# Mutations in a minibinder against an ApeI dehydratase-like protein

The target was the ApeI dehydratase-like domain-containing protein from Wohlfahrtiimonas.

Target sequence: MIKKFSEAVVCEQQSSTHVTLQITIEPDLFWFQGHFDTFPLLAGVAQIDWVMHYFAQYIRDDLQFNGIQQVKFQQPIVPNDVITLTLDAPSDTLLTFEFKADATKSKGKIRLKPKG

Starting minibinder: MEVKVLRQRRKRFRGMEYVAMLVEVDGERYFRMYDENGEEVLAEMEVDPDNPPEEFDILLYQMFGPQ

Here is the predicted structure of the unmutated complex.
């Protein structure tokens, strides 16, 4: 069974372009398989796929990924973490995200463009 | 000033190609990443100052996973 995303629970919809979700990082996700001799973590590219997935679901689906502007990894996101994901996209060109528990785990900015 | 590319890896993500590089500038080593349009991706990892990994493979693993 291939599972790429966890279910999210909306904590707060601050505006039409700003949402905070709660996510439990399940250990059976596709992203953790085959990591027995390395540290299991949610890779940056998986984090960005999650951000785009929830952005399309909770904010708008007429914009697509147009590159990574920045990403900062402060703590690894690992199986069984319970975290919040904040998505903020007040413009049509930039999506800001933050994965957080007690402190920030990862944060970044994704460039956006209209779907073609 | 002397600039050397010590390591380089190409990765594809969501239809864009990225090149990650370990660069040495006057004896100092830096991680640099660029997309196919030449735009720099500002990728950072916060590290324990007593155990600072400037290792190319660690940041590559954090960003792209085991592949």
């Amino acid at each position: 069974m291939i599972k790429k995303f966890s279910e999210a629970v909306v904590c707060e919809q601050q505006s039409s372009t700003h949402v905070t979700l709660q996510i439990t990082i399940e250990p059976d996700l596709f992203w953790f398989q085959g990591h027995f001799d390395t540290f299991p973590l949610l890779a940056g590219v998986a984090q960005i796929d999650w951000v785009m997935h929830y952005f399309a679901q909770y904010i708008r689906d007429d914009l697509q990924f147009n590159g990574i502007q920045q990403v900062k990894f402060q703590q690894p996101i690992v199986p069984n973490d319970v975290i919040t994901l904040t998505l903020d996209a007040p413009s049509d060109t930039l999506l800001t995200f933050e994965f957080k528990a007690d402190a920030t785990k990862s944060k970044g900015k994704i460039r956006l463009k209209p779907k073609g | 000033m002397e600039v050397k590319v010590l390591r380089q890896r190409r990765k594809r993500f969501r239809g864009m190609e990225y090149v990650a590089m370990l660069v040495e500038v006057d004896g100092e080593r830096y991680f640099r990443m660029y997309d196919e349009n030449g735009e720099e991706v500002l990728a950072e990892m916060e590290v324990d100052p007593d155990n600072p990994p400037e290792e190319f493979d660690i940041l590559l693993y954090q960003m792209f996973g085991p592949q």

All structures and binding outcomes described here were computed, not measured.

Trial 1. Mutating the binder's glutamine 62 to asparagine and phenylalanine 64 to leucine made predicted binding far weaker than in the starting design. In the binder's helix, Gln62 had made a backbone hydrogen bond to target Gly44 and rested against target Phe73, while Phe64 covered target Val45. The mutant could not be placed reliably, so its contacts offered no explanation.

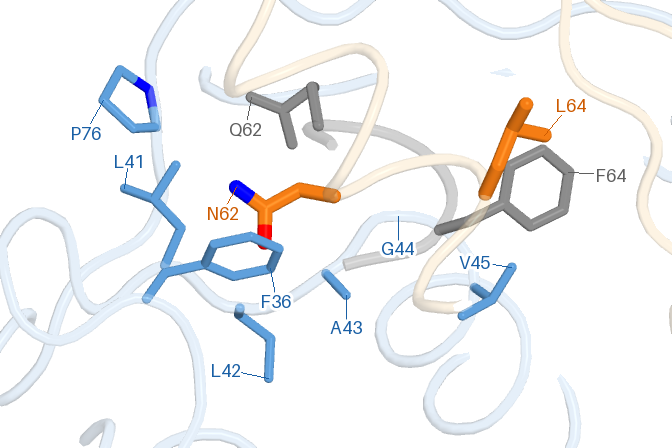
Glutamine 62 to asparagine and phenylalanine 64 to leucine, with old side chains gray, new ones orange and target residues, including Leu41, Gly44 and Val45, blue. Dashes in these pictures mark polar contacts in a single prediction; the text follows the consensus of the predictions, so the two can differ.

Trial 2. Glutamate 46 to glutamine, with isoleucine 58 to methionine, gave a better predicted binder, which became the working design. On the binder's fourth strand, Gln46 kept the backbone hydrogen bond to target Phe73 but gave up the salt bridge to target Lys72 and nearby packing. Met58 in the helix newly grazed target Thr38. Elsewhere, binder Met16 gained contact with target Asn66 and Gly67, while binder Leu42 and Leu59 lost contacts. This mixed exchange did not clearly explain the gain.

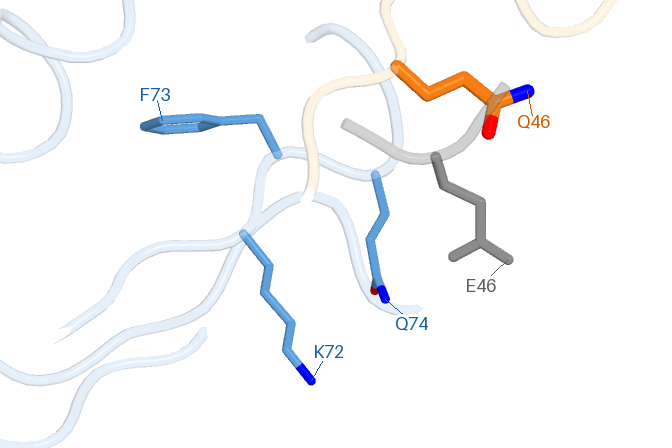
Glutamate 46 to glutamine, with target Lys72, Phe73 and Gln74.

Trial 3. With methionine 63 to asparagine and proline 66 to methionine, predicted binding was weaker than in the working design. Asn63 retained the helix's backbone hydrogen bonds to target Gly44 and Val45 but no longer packed against Gly44. Met66, in the binder's tail, met target Phe36 as proline had, while the fourth strand lost contacts with target Phe73. A short, polar residue may have filled methionine's site poorly.

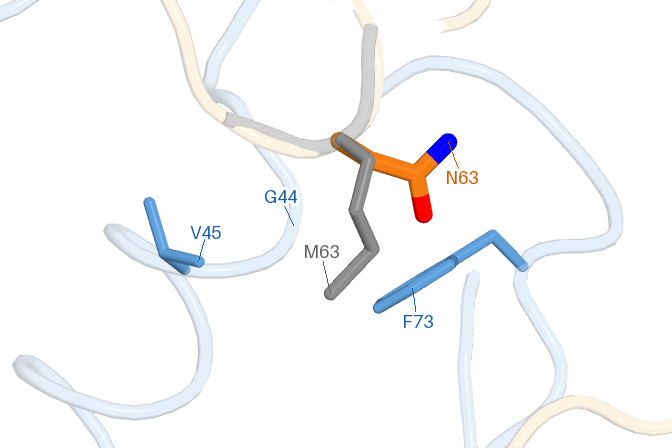
Methionine 63 to asparagine, with target Gly44, Val45 and Phe73.

Trial 4. Changing glutamate 44 to arginine and valine 47 to leucine produced a poorer predicted binder. Glu44, on the fourth strand, had hydrogen-bonded through its backbone to target Phe73. Arg44 held no steady contact, and neighbouring Met45 also left Phe73. Loop position 47 stayed outside the interface, so disturbed strand pairing seemed the likelier cause.

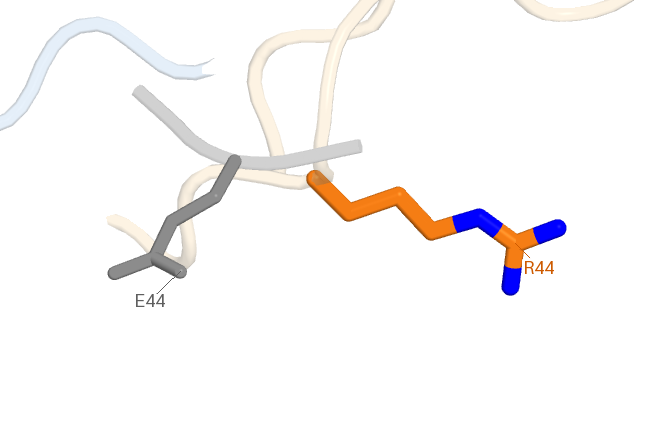
Glutamate 44 to arginine, with the old binder overlaid on the new pose and no target residue near enough to draw.

Trial 5. Leucine 42 to asparagine and proline 66 to alanine together left predicted binding much weaker. Binder Leu42, on the fourth strand, had only brushed target Val71, whereas Asn42 formed a backbone hydrogen bond with it and lay against target Gln70. Ala66 preserved the contact with target Phe36. The contacts did not account for the loss.

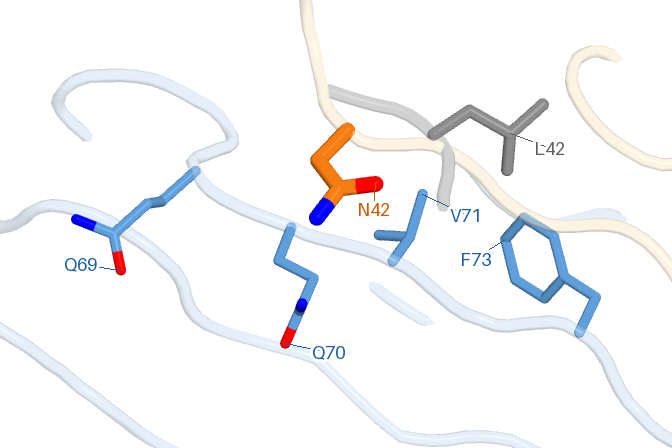
Binder leucine 42 to asparagine, with target Gln69, Gln70, Val71 and Phe73.

Trial 6. The design carrying aspartate 35 to alanine and glutamate 44 to aspartate was a far poorer predicted binder. Loop position 35 made no lasting target contact in either form. Asp44 kept the backbone hydrogen bond to target Phe73 and added one to target Val71, so the contacts showed no damage. Aspartate's low preference for strands may have contributed.

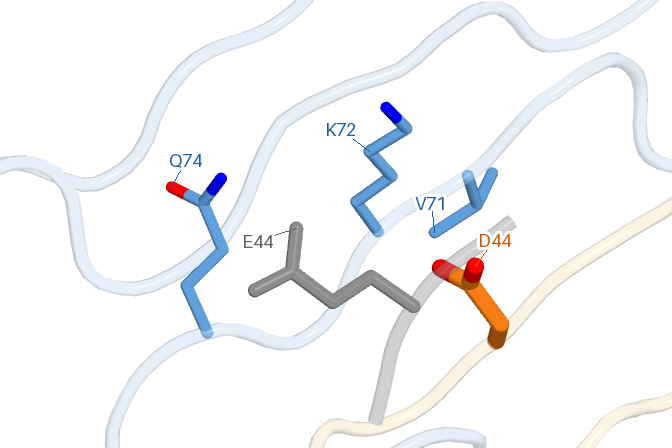
Glutamate 44 to aspartate, with target Val71, Lys72 and Gln74.

Trial 7. Glutamate 40 to lysine, paired with methionine 58 to tyrosine, left predicted binding essentially unchanged, and neither mutation was kept. Where methionine had skimmed target Thr38, Tyr58 packed against target Phe36 and Phe39, and binder Pro66 also reached target Trp31. Lys40, at a previously unengaged loop position, brought a positive charge near target Arg111. Repulsion may have offset the added aromatic packing.

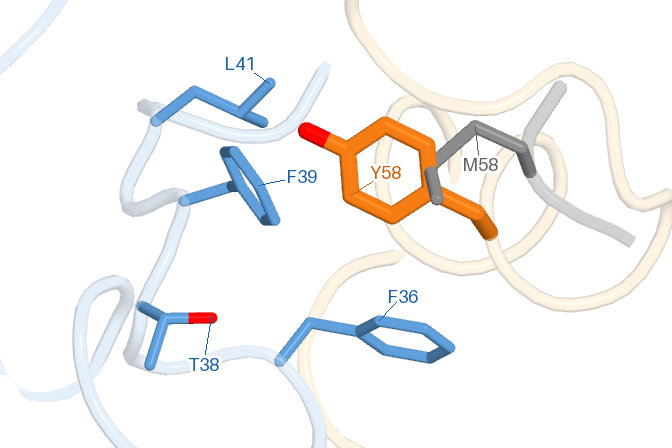
Methionine 58 to tyrosine, with target Phe36, Thr38, Phe39 and Leu41.

Trial 8. After phenylalanine 13 to serine and glutamine 62 to leucine, predicted binding was weaker. From the binder's first strand, Phe13 had covered target Val45, Ile48, Asp49 and Phe65, but serine reached only Val45. Leu62 kept the backbone bond to target Gly44 and traded target Leu41 for Phe73. Other contacts came and went, including a new salt bridge from binder Glu39 to target Arg111. Uncovering the largely hydrophobic patch beneath Phe13 plausibly outweighed the gains.

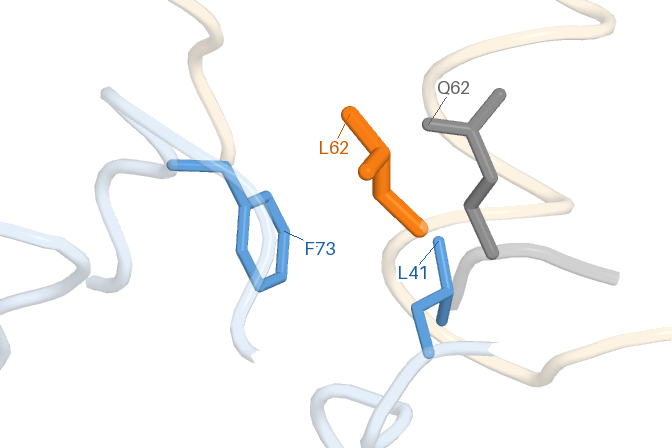
Glutamine 62 to leucine, with target Leu41 and Phe73.

Trial 9. Alanine 43 to tryptophan and methionine 63 to tyrosine made a much poorer predicted binder. On the fourth strand, Trp43 replaced a faint contact with target Val71 by a backbone hydrogen bond and leaned on target Gln70 and Lys72. Tyr63, like asparagine earlier, retained its backbone bonds but lost the packing against target Gly44. Flexible methionine may have fitted there better, though this alone hardly explained so large a drop.

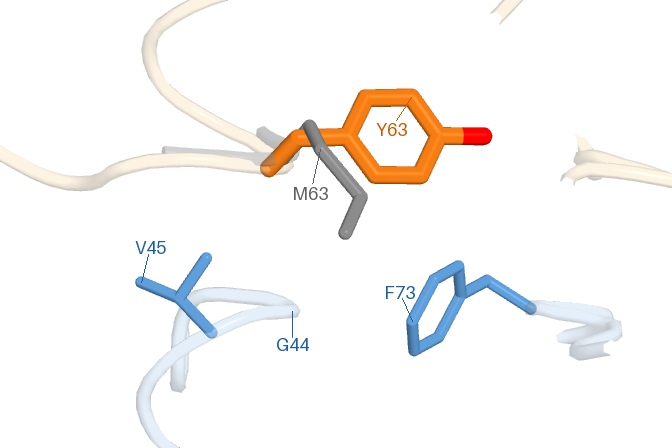
Methionine 63 to tyrosine, with target Gly44, Val45 and Phe73.

Trial 10. With tyrosine 18 to glutamine and glutamate 44 to tryptophan, predicted binding became far weaker. On the second strand, Gln18 lost tyrosine's light contacts with target Phe65, Gly67 and Ile68. Trp44 lost the backbone bond to target Phe73, and binder Met45 came away too, as it had with Arg44. Loosened strand pairing may again have mattered, despite gains elsewhere such as a salt bridge between binder Glu39 and target Arg111.

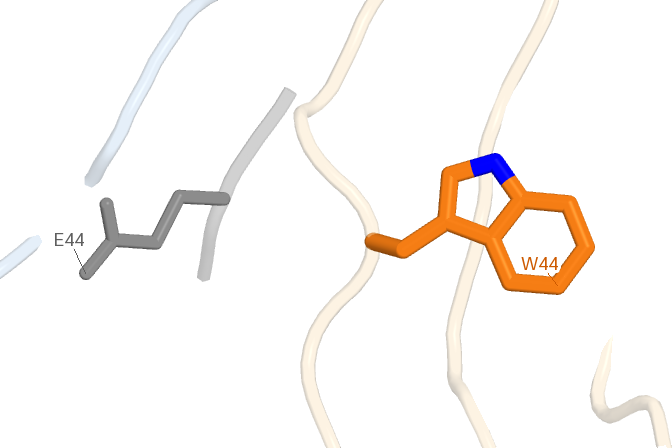
Glutamate 44 to tryptophan, with the old binder overlaid on the new pose and no target residue within drawing range.

Trial 11. Phenylalanine 13 to tyrosine and glutamine 62 to methionine made no appreciable difference to predicted binding, and the working design stood. Tyr13 preserved the ring's packing and added hydrogen bonds to target Asp49 and the backbone of target Val45. Met62 reproduced glutamine's contacts with target Leu41 and Gly44. The new bonds perhaps only repaid the cost of stripping water from the hydroxyl.

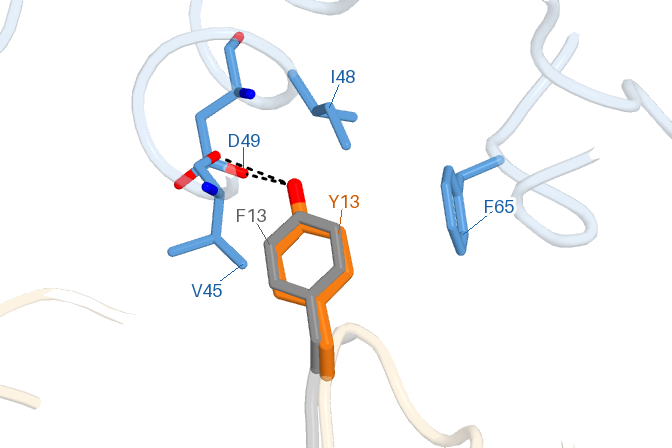
Phenylalanine 13 to tyrosine, with target Val45, Ile48, Asp49 and Phe65.

Trial 12. Mutating glutamate 17 to aspartate and methionine 33 to phenylalanine made predicted binding stronger, and both changes entered the working design. Position 17, on the second strand, had no stable target contact before or after. On the third strand, Phe33 touched target Ile68 more lightly than methionine had. The contacts left the gain unexplained, although better packing within the binder was one possibility.

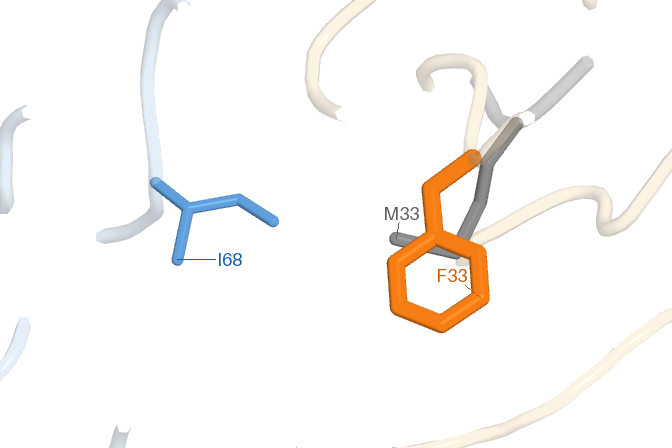
Methionine 33 to phenylalanine, with target Ile68.

Trial 13. Arginine 29 to lysine, with proline 66 to asparagine, gave a poorer predicted binder than the new working design. Position 29, on the third strand, remained off the interface. Pro66 had by now settled against target Phe30, whereas Asn66 merely skirted target Gln33, Gly34 and His35. Binder Tyr61 also lost target Phe36. Proline's rigid, nonpolar ring may have helped seat the tail against this target loop.

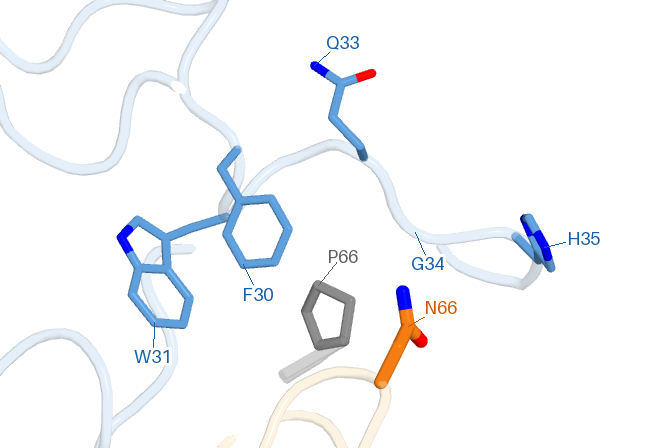
Proline 66 to asparagine, with target Phe30, Trp31, Gln33, Gly34 and His35.

Trial 14. Combining phenylalanine 13 to tryptophan with glutamine 62 to methionine weakened predicted binding. Trp13 still covered target Val45, Ile48 and Phe65 but lost Asp49, and adjacent binder Arg14 parted from target Met52. Met62 kept the contact with target Leu41 and restored a backbone bond to target Gly44. Since Met62 had been tolerated alongside Tyr13, the larger ring was the likelier problem.

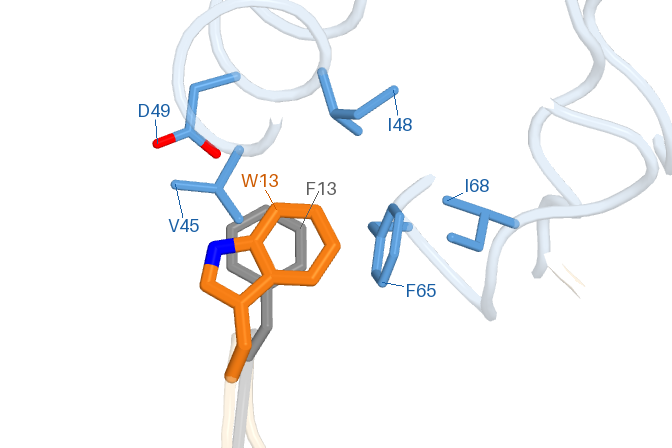
Phenylalanine 13 to tryptophan, with target Val45, Ile48, Asp49, Phe65 and Ile68.

Trial 15. Valine 5 to isoleucine and proline 66 to asparagine yielded a poorer predicted binder. Neither residue at position 5, on the first strand, engaged the target. Asn66 gave up target Phe30 and found no steady replacement. Asparagine had now fared worse with two different partner mutations outside the interface, which suggested that losing proline was the cost.

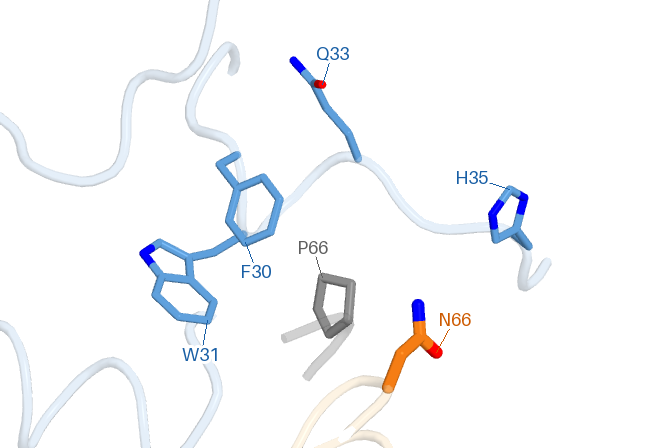
Proline 66 to asparagine, with target Phe30, Trp31, Gln33 and His35.

Trial 16. When phenylalanine 13 to tryptophan came with aspartate 57 to glutamine, predicted binding was weaker. Helix position 57 had no persistent target contact either way. As in trial 14, Trp13 lost target Asp49 and binder Arg14 lost target Met52, supporting the idea that tryptophan was too bulky for this site.

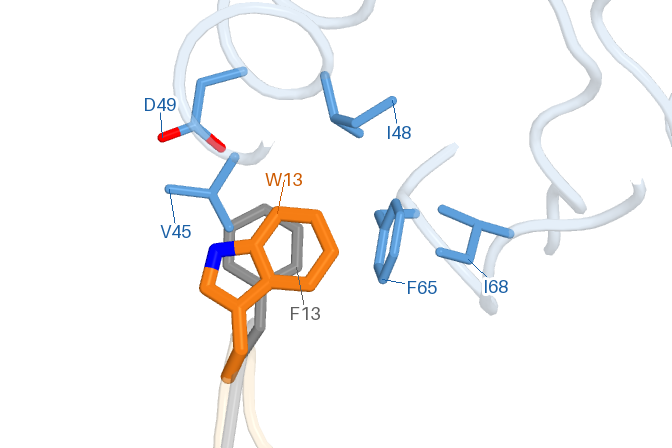
Phenylalanine 13 to tryptophan, beside target Val45, Ile48, Asp49, Phe65 and Ile68.

Trial 17. Arginine 14 to lysine, together with phenylalanine 64 to tyrosine, resulted in a poorer predicted binder. In its loop, Lys14 kept the salt bridge to target Asp49 and the contact with target Phe65 but no longer reached target Met52. Tyr64 sat on target Val45 as phenylalanine had. Arginine's longer reach may have mattered beyond its charge, though the added hydroxyl on Tyr64 could also have been costly.

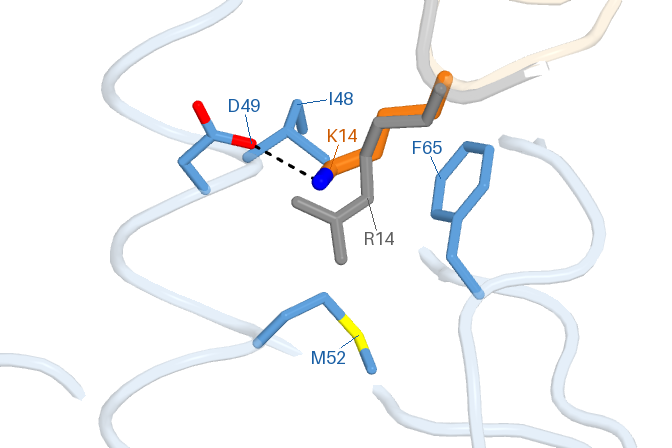
Arginine 14 to lysine, with target Ile48, Asp49, Met52 and Phe65.

The best design was that of trial 12, a far better predicted binder than the start, with a confidently modelled interface. It carried glutamate 17 to aspartate, methionine 33 to phenylalanine, glutamate 46 to glutamine and isoleucine 58 to methionine. These arrived in pairs, so none could be credited alone.

Final sequence: MEVKVLRQRRKRFRGMDYVAMLVEVDGERYFRFYDENGEEVLAEMQVDPDNPPEEFDMLLYQMFGPQ

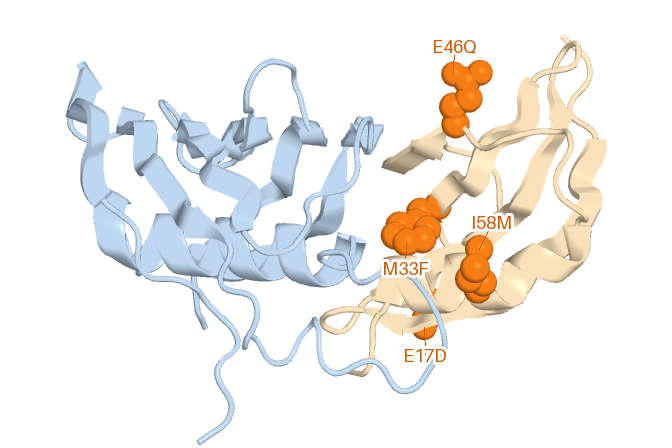
The whole final complex, with the target pale blue, the binder pale orange and side chains that differ from the start as orange spheres.

The predictions favored a binder that held this target in three places. Over the target patch of Val45, Ile48 and Phe65, they favored a medium-sized aromatic at binder position 13, either phenylalanine or tyrosine. Beside it, binder Arg14 both paired with target Asp49 and reached target Met52. Designs with serine or tryptophan at 13, or lysine at 14, fared worse.

Along the target's Gln70 to Phe73 stretch, the predictions favored backbone pairing and packing by binder Leu42, Ala43, Glu44 and Met45. In the final model, Glu44 also formed a salt bridge with target Lys72, and binder Glu40 with target Arg111. Asparagine at 42, tryptophan at 43, and arginine, aspartate or tryptophan at 44 appeared only in poorer predicted binders, even when backbone hydrogen bonds were added.

In the binder's helix and tail, the predictions favored flexible, nonpolar Met63 against target Gly44 and Phe73, aromatic Tyr61 and Phe64 on target Phe36 and Val45 respectively, and rigid Pro66 on target Phe30. Binder positions 58 and 62 tolerated some change. Replacing Met63, Phe64 or Pro66 looked best avoided, since every such trial gave weaker predicted binding, though always alongside a second mutation.